# Fitting an antibody to an acidic, partly hydrophobic surface

How do you cover a patch of hydrophobic side chains when it is surrounded by glutamates? Nonpolar groups benefit from being buried, but carboxylates give up their water reluctantly and need something in return. That is the problem posed by this largely helical site on the beta-lactamase hydrolase-like protein phosphatase-like domain-containing protein from Alcaligenaceae.

The target sequence: MIETSFTQLNEDYAVAPQMSPDEVRTAAKQGFKSLLINRPDGEGGPAQPTSQEMIELAESLGMTAVYLPIISGGPTEADVEEFAIVIETLPKPVLAYCRSGNRSATTYALAVARES

The starting binder, an antibody Fv: VH: EVQLVQSGAEVKKPGSSVKVSCKASGGTFTVSISSWVRQAPGQGLEWMGGIYVNSGKTNYAQKFQGRVTITADESTSTAYMELSSLRSEDTAVYYCARLFFLSNGLREISWGQGTLVTVSS VL: NFMLTQPHSVSESPGKTVTISCTRSSGSIGSSNVYWYQQRPGSAPTTVIYRNDKRPSGVPDRFSGSIDSSSNSASLTISGLKTEDEADYYCQSRESKRKTWVFGGGTKLTVL

Predicted starting complex, target first:
């Protein structure tokens, strides 16, 4: 049995640490419509699934997927603007991940504050 | 490669309305924003408004608020811009521009070929 | 809301380098992404730079974009100028609170 640890921030948005392929399958079954990949490729070395692999999987499961890397130490103001635009376009609910989920959570909070 | 094809040129009388279409074809799309930009003869680019195609949410430049309506039909990949109460100064080439959020992280902005709208009596 | 100011025209010889500036009137240039469009005479615009410094597929690497916080501006740099680069160039940024686009006034590049 695969347990997942998605952190729901609201009805439309949840975050996670680095996801495995099995966790993406679980997210699709749970009704997530979009996968947002905030972890830069290569950040965790060769064992990290590439964004391309995770996108292809998510799309095969009927999800929309977007790679929007946020470099550790970010986000920048320009990252926050791009994130706000992307989150507005993505089918909800959205599941986003980075290494720990913190960049995905922080960037969402900043994007919401900027757009209000 | 995404291609945007706009409806043909139109000649309109003052006080009437025009509706320009913009159909997207080719390529694979995840999400998009459709914007409308016009260019009067000899002038620069002027943003009119846009629509988030998935949600239907619109934003308009204040200058056009109340005269412009932007819509999208996701099933036909077509966006529309309608401008009402036309005046001679609305004579311009009208462009659609679509921002595509490709899944691989690329951001693509494609432009249609333009639609000349001439407003004269 | 803010304005983006570009020089009206610039000119340079083939093979040389030109830089076109785009200065933001209020708020930080870095607070939103800058796009650059090329419009050849009689043609629709095409995108040459997105998100400050990125090139779409098919745009030669002699086109580059940058931002400079100290002058509150963005720049389009074209090296190895070719006569086909003769065009109007527009910068564009987004006003986040109103969710509107702001275009610069455009710059006519002449390649002599």
């Amino acid at each position: 049995m695969i347990e997942t640890s998605f952190t729901q921030l609201n009805e439309d948005y949840a975050v996670a640490p680095q996801m495995s392929p099995d966790e993406v399958r679980t997210a699709a079954k749970q009704g997530f419509k979009s996968l947002l990949i905030n972890r830069p490729d290569g950040e965790g070395g060769p064992a990290q699934p590439t964004s391309q692999e995770m996108i292809e999987l998510a799309e095969s499961l009927g999800m929309t997927a977007v790679y929007l890397p946020i470099i550790s130490g970010g986000p920048t103001e320009a990252d926050v603007e791009e994130f706000a635009i992307v989150i507005e376009t993505l089918p909800k609910p959205v599941l986003a991940y980075c290494r720990s989920g913190n960049r995905s959570a922080t960037t969402y909070a900043l994007a919401v504050a900027r757009e209000s | 490669e995404v291609q945007l094809v706009q409806s043909g040129a139109e000649v309109k009388k003052p006080g009437s309305s025009v509706k320009v279409s913009c159909k997207a074809s080719g390529g694979t799309f995840t999400v998009s924003i459709s914007s409308w930009v016009r260019q009067a003869p000899g002038q620069g680019l002027e943003w009119m408004g846009g629509i988030y195609v998935n949600s239907g949410k619109t934003n308009y430049a204040q200058k056009f608020q109340g005269r412009v309506t932007i819509t999208a039909d996701e099933s036909t990949s077509t966006a529309y811009m309608e401008l009402s109460s036309l005046r001679s100064e609305d004579t311009a080439v009208y462009y659609c521009a679509r921002l595509f959020f490709l899944s691989n992280g690329l951001r693509e902005i494609s432009w249609g070929q333009g639609t000349l709208v001439t407003v004269s009596s | 809301n803010f304005m983006l100011t570009q020089p009206h025209s610039v000119s340079e010889s083939p093979g040389k380098t030109v830089t076109i500036s785009c200065t933001r009137s209020s708020g930080s240039i870095g607070s939103s992404n800058v796009y650059w469009y090329q419009q050849r005479p009689g043609s629709a615009p095409t995108t040459v730079i997105y998100r400050n410094d990125k090139r779409p597929s098919g745009v030669p690497d002699r086109f580059s974009g940058s931002i400079d916080s100290s002058s509150n501006s963005a720049s389009l740099t074209i090296s190895g100028l070719k006569t086909e680069d003769e065009a109007d160039y527009y910068c564009q940024s987004r006003e986040s609170k109103r969710k509107t686009w702001v275009f610069g006034g455009g710059t006519k590049l002449t390649v002599l």

All structures and binding outcomes here are computed predictions, not laboratory measurements. Each trial mutates the baseline, meaning the best design so far, and is compared with it. Binder residues carry a VH or VL label, and unlabelled residues belong to the target. Numbering runs sequentially along each chain.

## Trial 1: VH 52, VH 104 and VL 96

VH tyrosine 52 to histidine, VH asparagine 104 to serine and VL serine 96 to arginine together lower predicted affinity. VH His52 keeps the tyrosine's contacts with Glu88 and Thr89 and adds a hydrogen bond to Thr89, while VH 104 remains peripheral. VL Arg96 bonds to the backbone of Arg114 but brings positive charges together. That repulsion may outweigh the new bonds, though no mutation is isolated.

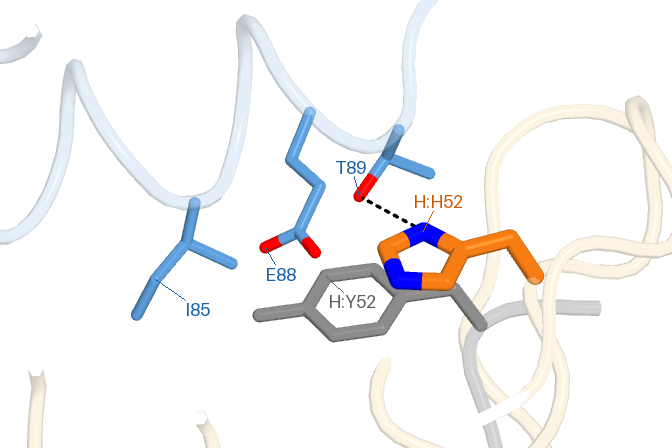
VH tyrosine 52 to histidine near Ile85, Glu88 and Thr89, with the old side chain gray, the new one orange and target residues blue. In every panel, a dashed line is a polar contact in that particular model; a bond that most other predictions lack is treated as absent in the text.

## Trial 2: VH 103 and VH 104

With VH serine 103 to valine and VH asparagine 104 to histidine, predicted binding is reduced. In CDR-H3, VH Ser103 rests against Ile55 and forms a backbone-to-backbone hydrogen bond with Tyr67, on a target strand. Valine loses that bond and only grazes Ile55 and Glu59. VH His104 reaches Gln52, apparently too little compensation.

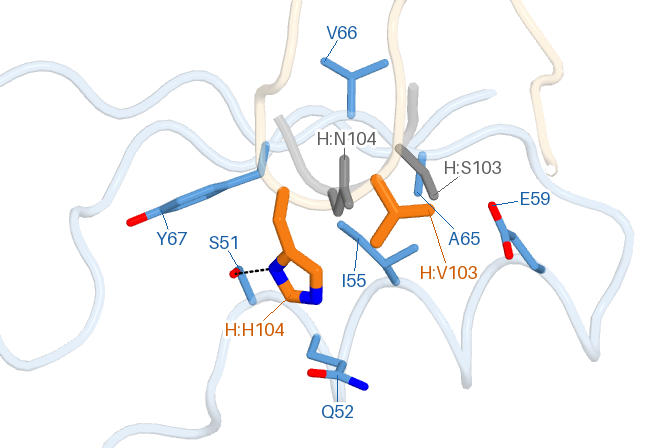
VH serine 103 to valine and VH asparagine 104 to histidine, with Gln52, Ile55, Glu59 and Tyr67.

## Trial 3: VH 104, VL 33 and VL 96

Combining VH asparagine 104 to serine, VL asparagine 33 to tyrosine and VL serine 96 to alanine leaves predicted binding essentially unchanged. VL Tyr33 trades hydrogen bonds with Ala78 and Glu81 for a bond to Asp79 and packing against Ala78 and Glu82. VL Ala96 touches Glu81 as well as Arg114, and VH Ser104 hardly engages. Gains and losses may cancel, and the starting design remains the baseline.

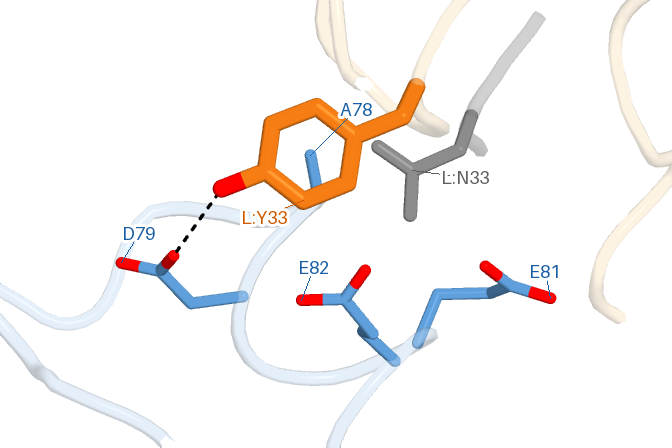
VL asparagine 33 to tyrosine, beside Ala78, Asp79, Glu81 and Glu82.

## Trial 4: VH 30, VH 33 and VH 107

The mutations are VH threonine 30 to glycine, VH isoleucine 33 to serine and VH arginine 107 to phenylalanine. Predicted affinity is lower. The shortened CDR-H1 residues lose touch with Thr64 and Thr89. VH Phe107 lies against Leu68 and Glu82 but cannot replace the arginine's salt bridge to Glu82. The backbone bond to Tyr67 also disappears, so several losses could contribute.

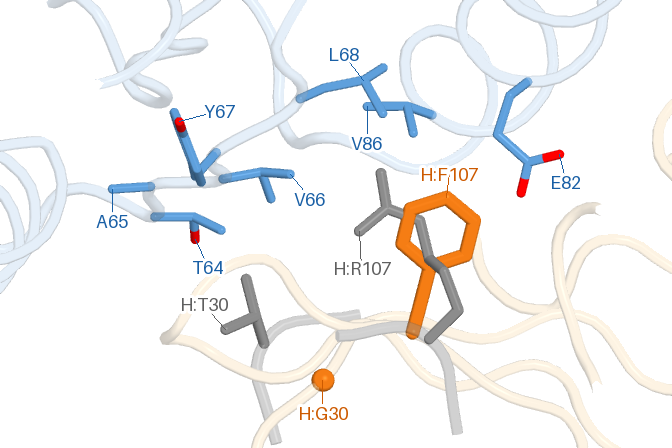
VH arginine 107 to phenylalanine and VH threonine 30 to glycine, with Thr64, Tyr67, Leu68 and Glu82.

## Trial 5: VL 56

Changing VL proline 56 to histidine improves predicted binding, and this design becomes the baseline. Neither residue makes a lasting target contact from this CDR-L2 position, and elsewhere VL Arg94 loses its salt bridge to Glu81. The contacts do not explain the gain.

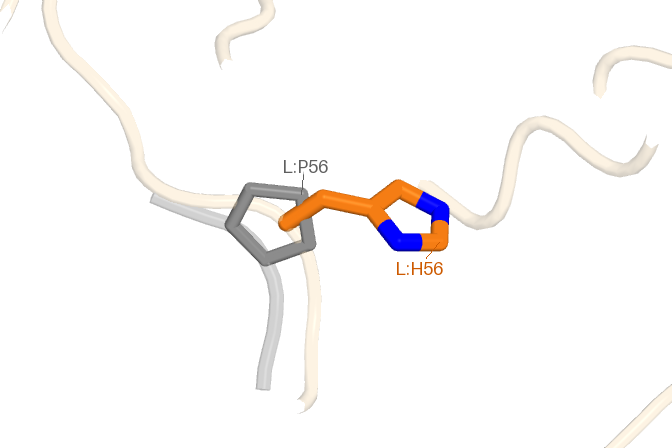
VL proline 56 to histidine, with no target residue near enough to draw.

## Trial 6: VL 94

For VL arginine 94 to tryptophan, predicted affinity is far lower. The CDR-L3 arginine leans on Ile85, and tryptophan keeps that contact while adding Glu81. Yet it puts a bulky, neutral ring where a flexible, positive side chain sat among glutamates. Charge probably matters here even without a steady salt bridge to Glu81, and the ring may also disturb its neighbours.

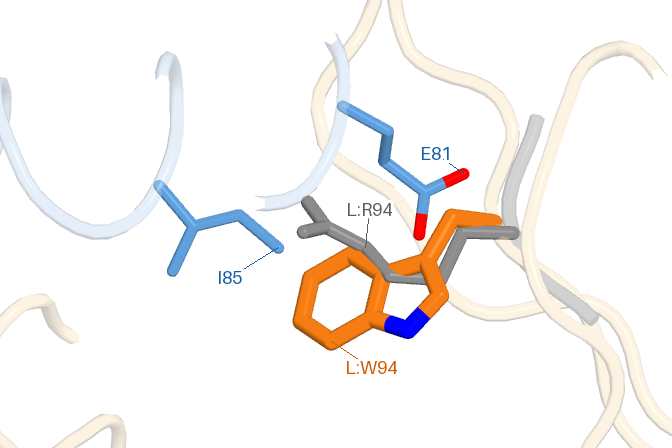
VL arginine 94 to tryptophan, next to Glu81 and Ile85.

## Trial 7: VH 57, VH 103 and VL 99

VH lysine 57 to glutamine, VH serine 103 to tryptophan and VL lysine 99 to valine jointly reduce predicted binding. VH Gln57 gains a hydrogen bond to Glu88. VH Trp103 spreads over Gln52, Ile55, Glu56 and Glu59 but gives up the backbone bond to Tyr67, while VL Val99 loses the salt bridge to Glu115. Broader packing seems a poor exchange for these polar interactions.

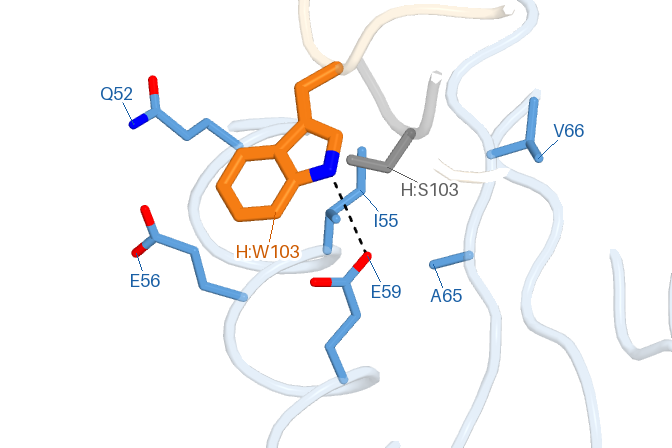
VH serine 103 to tryptophan, with Gln52, Ile55, Glu56 and Glu59.

## Trial 8: VH 31 and VH 102

Pairing VH valine 31 to leucine with VH leucine 102 to aspartate gives lower predicted affinity. VH 31 shifts its contact from Thr89 to Thr64. VH Asp102 only brushes Val66, as the leucine did, but adds negative charge against an acidic target. Either the shift or the charge could be responsible.

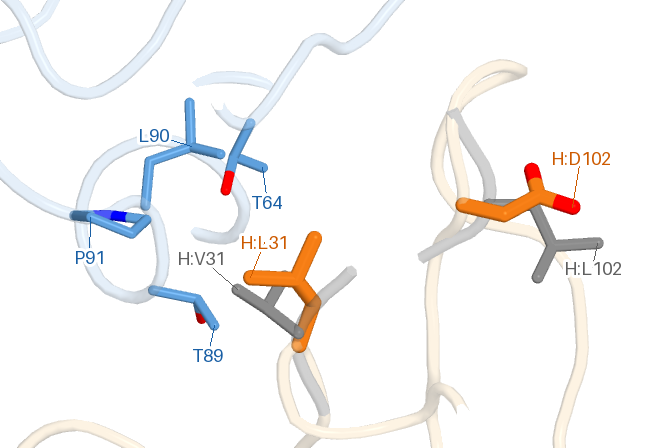
VH valine 31 to leucine and VH leucine 102 to aspartate, with Thr64, Thr89, Leu90 and Pro91.

## Trial 9: VH 101, VH 102 and VL 33

This trial takes VH phenylalanine 101 to asparagine, VH leucine 102 to isoleucine and VL asparagine 33 to aspartate. Predicted binding is sharply reduced. VH Phe101 covers Ile85, Val86 and Thr89, whereas asparagine touches Val66 and hydrogen-bonds to Thr89. VH Ile102 has no stable contact, and VL Asp33 sets a carboxylate beside Glu82. Lost hydrophobic burial and charge repulsion are both plausible costs.

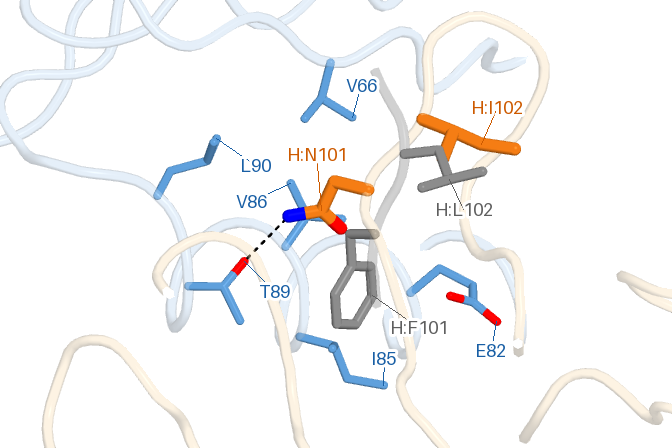
VH phenylalanine 101 to asparagine and VH leucine 102 to isoleucine, with Val66, Ile85, Val86 and Thr89.

## Trial 10: VH 33 and VL 51

After VH isoleucine 33 to aspartate and VL arginine 51 to histidine, predicted affinity is lower. VH Asp33 loses the isoleucine's contact with Thr89. VL His51 stays against Glu82 and adds a hydrogen bond, but histidine is mostly uncharged at neutral pH. Both mutations make the binder more negative, which probably suits this surface poorly.

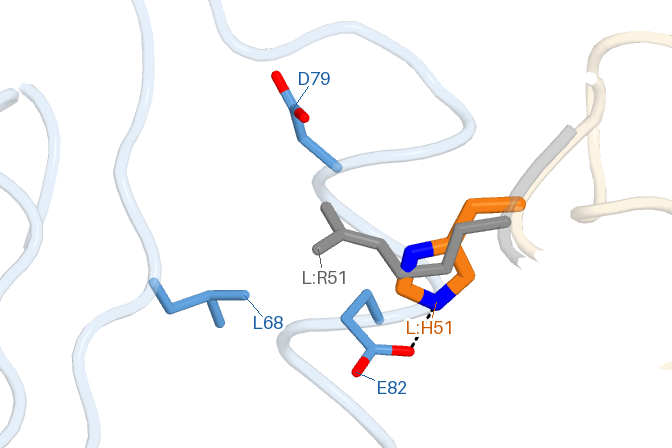
VL arginine 51 to histidine, near Leu68, Asp79 and Glu82.

## Trial 11: VL 99

On its own, VL lysine 99 to leucine reduces predicted binding. The lysine lies along Glu115 and forms a salt bridge with it, while leucine scarcely reaches that residue. With no other mutation involved, the missing positive charge is a likely cause.

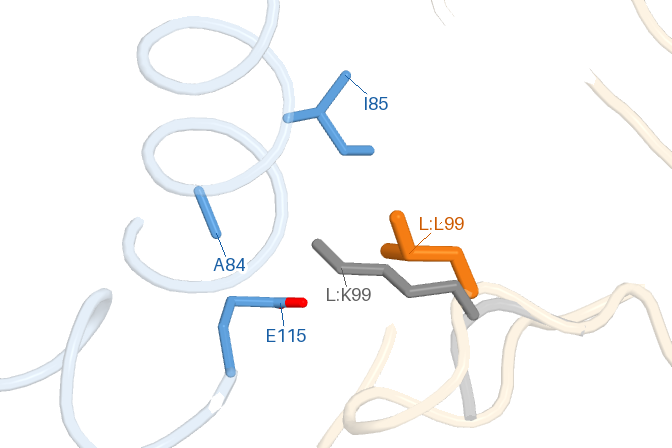
VL lysine 99 to leucine, with Ala84, Ile85 and Glu115.

## Trial 12: VL 99

Mutating VL lysine 99 to tryptophan also lowers predicted affinity. Despite its size, the ring makes only glancing contact with Glu115 and cannot form the salt bridge. As with leucine, VH Ser55 loses its hydrogen bond to Glu88. Hydrophobic bulk appears to be no substitute for lysine here.

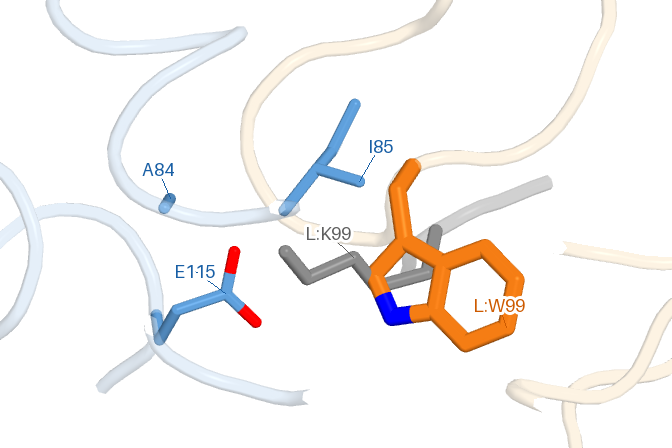
VL lysine 99 to tryptophan, with Ala84, Ile85 and Glu115.

## Trial 13: VH 55 and VL 96

With VH serine 55 to glutamine and VL serine 96 to arginine, predicted binding is reduced. VH 55 moves its hydrogen bond from Glu88 to the backbone of Leu90. VL Arg96, like the serine, bonds to Arg114, but it repeats the like-charge pairing of trial 1. VL Lys99 also switches from Glu115 to Glu88. Repulsion is again a suspect, though not an isolated one.

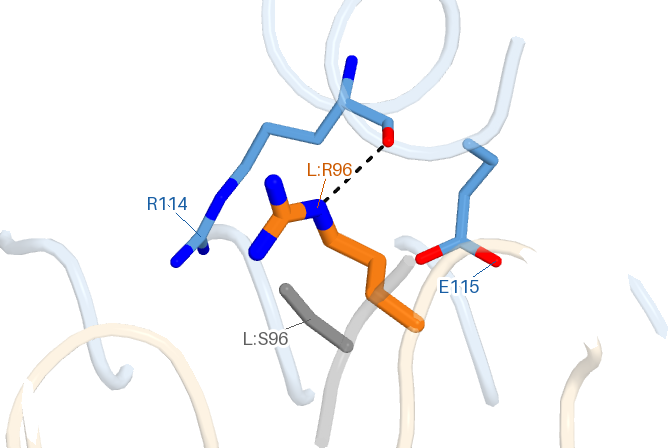
VL serine 96 to arginine, beside Arg114 and Glu115.

## Trial 14: VH 52, VL 96 and VL 99

VH tyrosine 52 to asparagine, VL serine 96 to aspartate and VL lysine 99 to phenylalanine come together, and predicted affinity is much lower. VH Asn52 hydrogen-bonds to Glu88 and Thr89 in place of the ring's packing. VL Asp96 holds Arg114 only through a backbone hydrogen bond, with no salt bridge. VL Phe99 leaves Glu115 for Arg114. Losing the aromatic cover may compound the cost of removing the lysine.

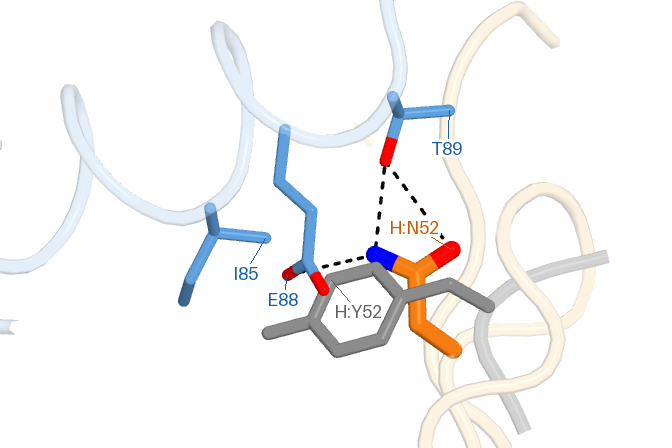
VH tyrosine 52 to asparagine, near Ile85, Glu88 and Thr89.

## Trial 15: VH 54 and VL 32

Pairing VH asparagine 54 to valine with VL serine 32 to threonine gives higher predicted affinity, and both join the baseline. VH Val54 gives up a hydrogen bond to the Thr89 backbone and just skims Thr89 and Pro91. VL Thr32 rests against Glu81 instead of bonding to it, while VL Ser96 picks up a bond to that glutamate. Having less polar surface to strip of water may help, but the contacts offer no clear explanation, especially as VL Lys99 loses its bridge to Glu115.

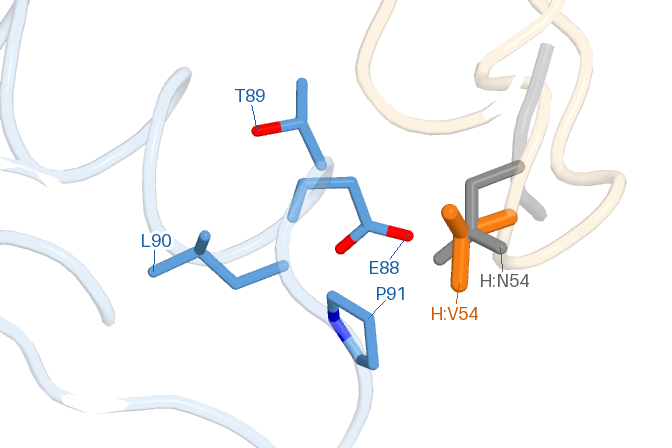
VH asparagine 54 to valine, with Glu88, Thr89, Leu90 and Pro91.

## Trial 16: VH 101 and VL 32

The mutations are VH phenylalanine 101 to valine and VL threonine 32 to serine. Predicted binding is reduced. VH Val101 touches Val66 and Val86 but no longer covers Ile85 or Thr89, and VL Ser32 is only faintly in contact with Glu81. Alongside trial 9, this suggests that VH 101 needs size as well as hydrophobicity, although neither trial changes it alone.

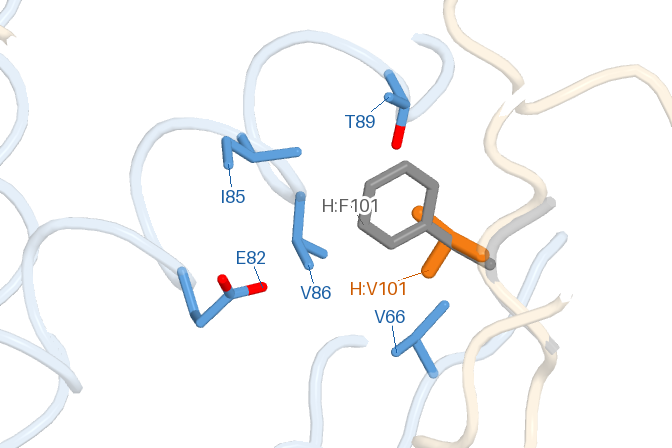
VH phenylalanine 101 to valine, with Val66, Ile85, Val86 and Thr89.

## Trial 17: VH 103, VH 107 and VL 33

VH serine 103 to proline, VH arginine 107 to leucine and VL asparagine 33 to tyrosine together improve predicted binding, and all are kept. Unlike valine and tryptophan, VH Pro103 preserves the backbone bond to Tyr67 along with the Ile55 contact, and its ring may steady the loop. VH Leu107 gives up the salt bridge to Glu82, but VL Tyr33 and VH Phe101 now lie against that glutamate. The tyrosine also covers Ala78 and bonds to Asp79, and VL Lys99 regains its bridge to Glu115. The same tyrosine was part of the neutral trial 3, so credit belongs to the combination.

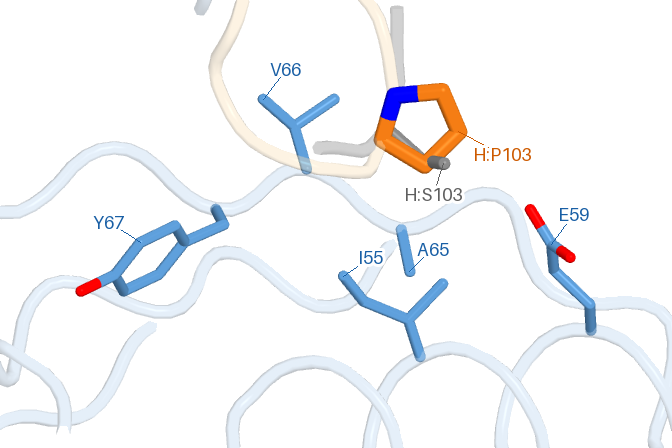
VH serine 103 to proline, with Ile55, Glu59, Val66 and Tyr67.

## What this target wants from a binder

The best design is the one from trial 17: VH: EVQLVQSGAEVKKPGSSVKVSCKASGGTFTVSISSWVRQAPGQGLEWMGGIYVVSGKTNYAQKFQGRVTITADESTSTAYMELSSLRSEDTAVYYCARLFFLPNGLLEISWGQGTLVTVSS VL: NFMLTQPHSVSESPGKTVTISCTRSSGSIGSTYVYWYQQRPGSAPTTVIYRNDKRHSGVPDRFSGSIDSSSNSASLTISGLKTEDEADYYCQSRESKRKTWVFGGGTKLTVL

It carries VH Val54, VH Pro103, VH Leu107, VL Thr32, VL Tyr33 and VL His56. Its predicted affinity is far higher than the starting design's, and its interface is modelled with confidence.

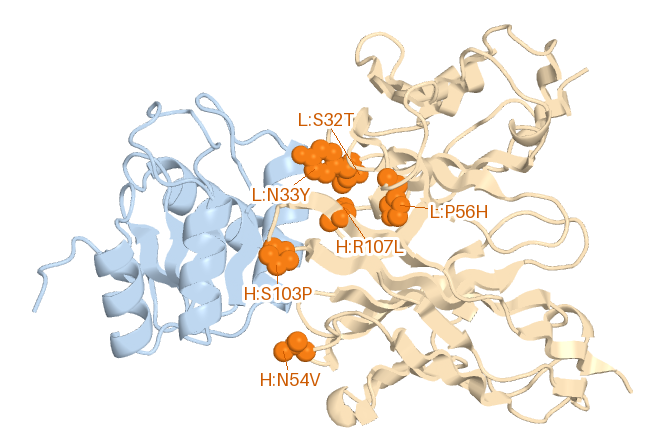
The final complex, with the target pale blue, the binder pale orange and side chains that differ from the start as orange spheres.

The predictions favor a hydrophobic centre over the helix bearing Ile85. A large ring at VH 101 covers Glu82, Ile85 and Val86, VH Tyr52 covers Ile85, Glu88 and Thr89, and the aliphatic VH Ile33 and VH Val31 meet Ile85 and Leu90. Beside this centre, VH 103 does best with a compact residue, serine or proline, that preserves the backbone bond to Tyr67. These preferences are inferred from combined mutations.

Around the rim, the predictions favor positive side chains facing glutamates. Single mutations give the clearest support to VL Arg94 and VL Lys99, which pair with Glu81 and Glu115 in the final model. VL Arg51 pairs with Glu82 and VH Lys57 with Glu115, while the neutral VL Thr32 and VL Tyr33 fit against the stretch from Ala78 to Glu82. Not every salt bridge is essential, as the replacement of VH Arg107 shows.

The same predictions argue against adding aspartates near this acidic face, placing arginine at VL 96 beside Arg114, shrinking the central aromatics, or trading the CDR-L3 charges for hydrophobic bulk.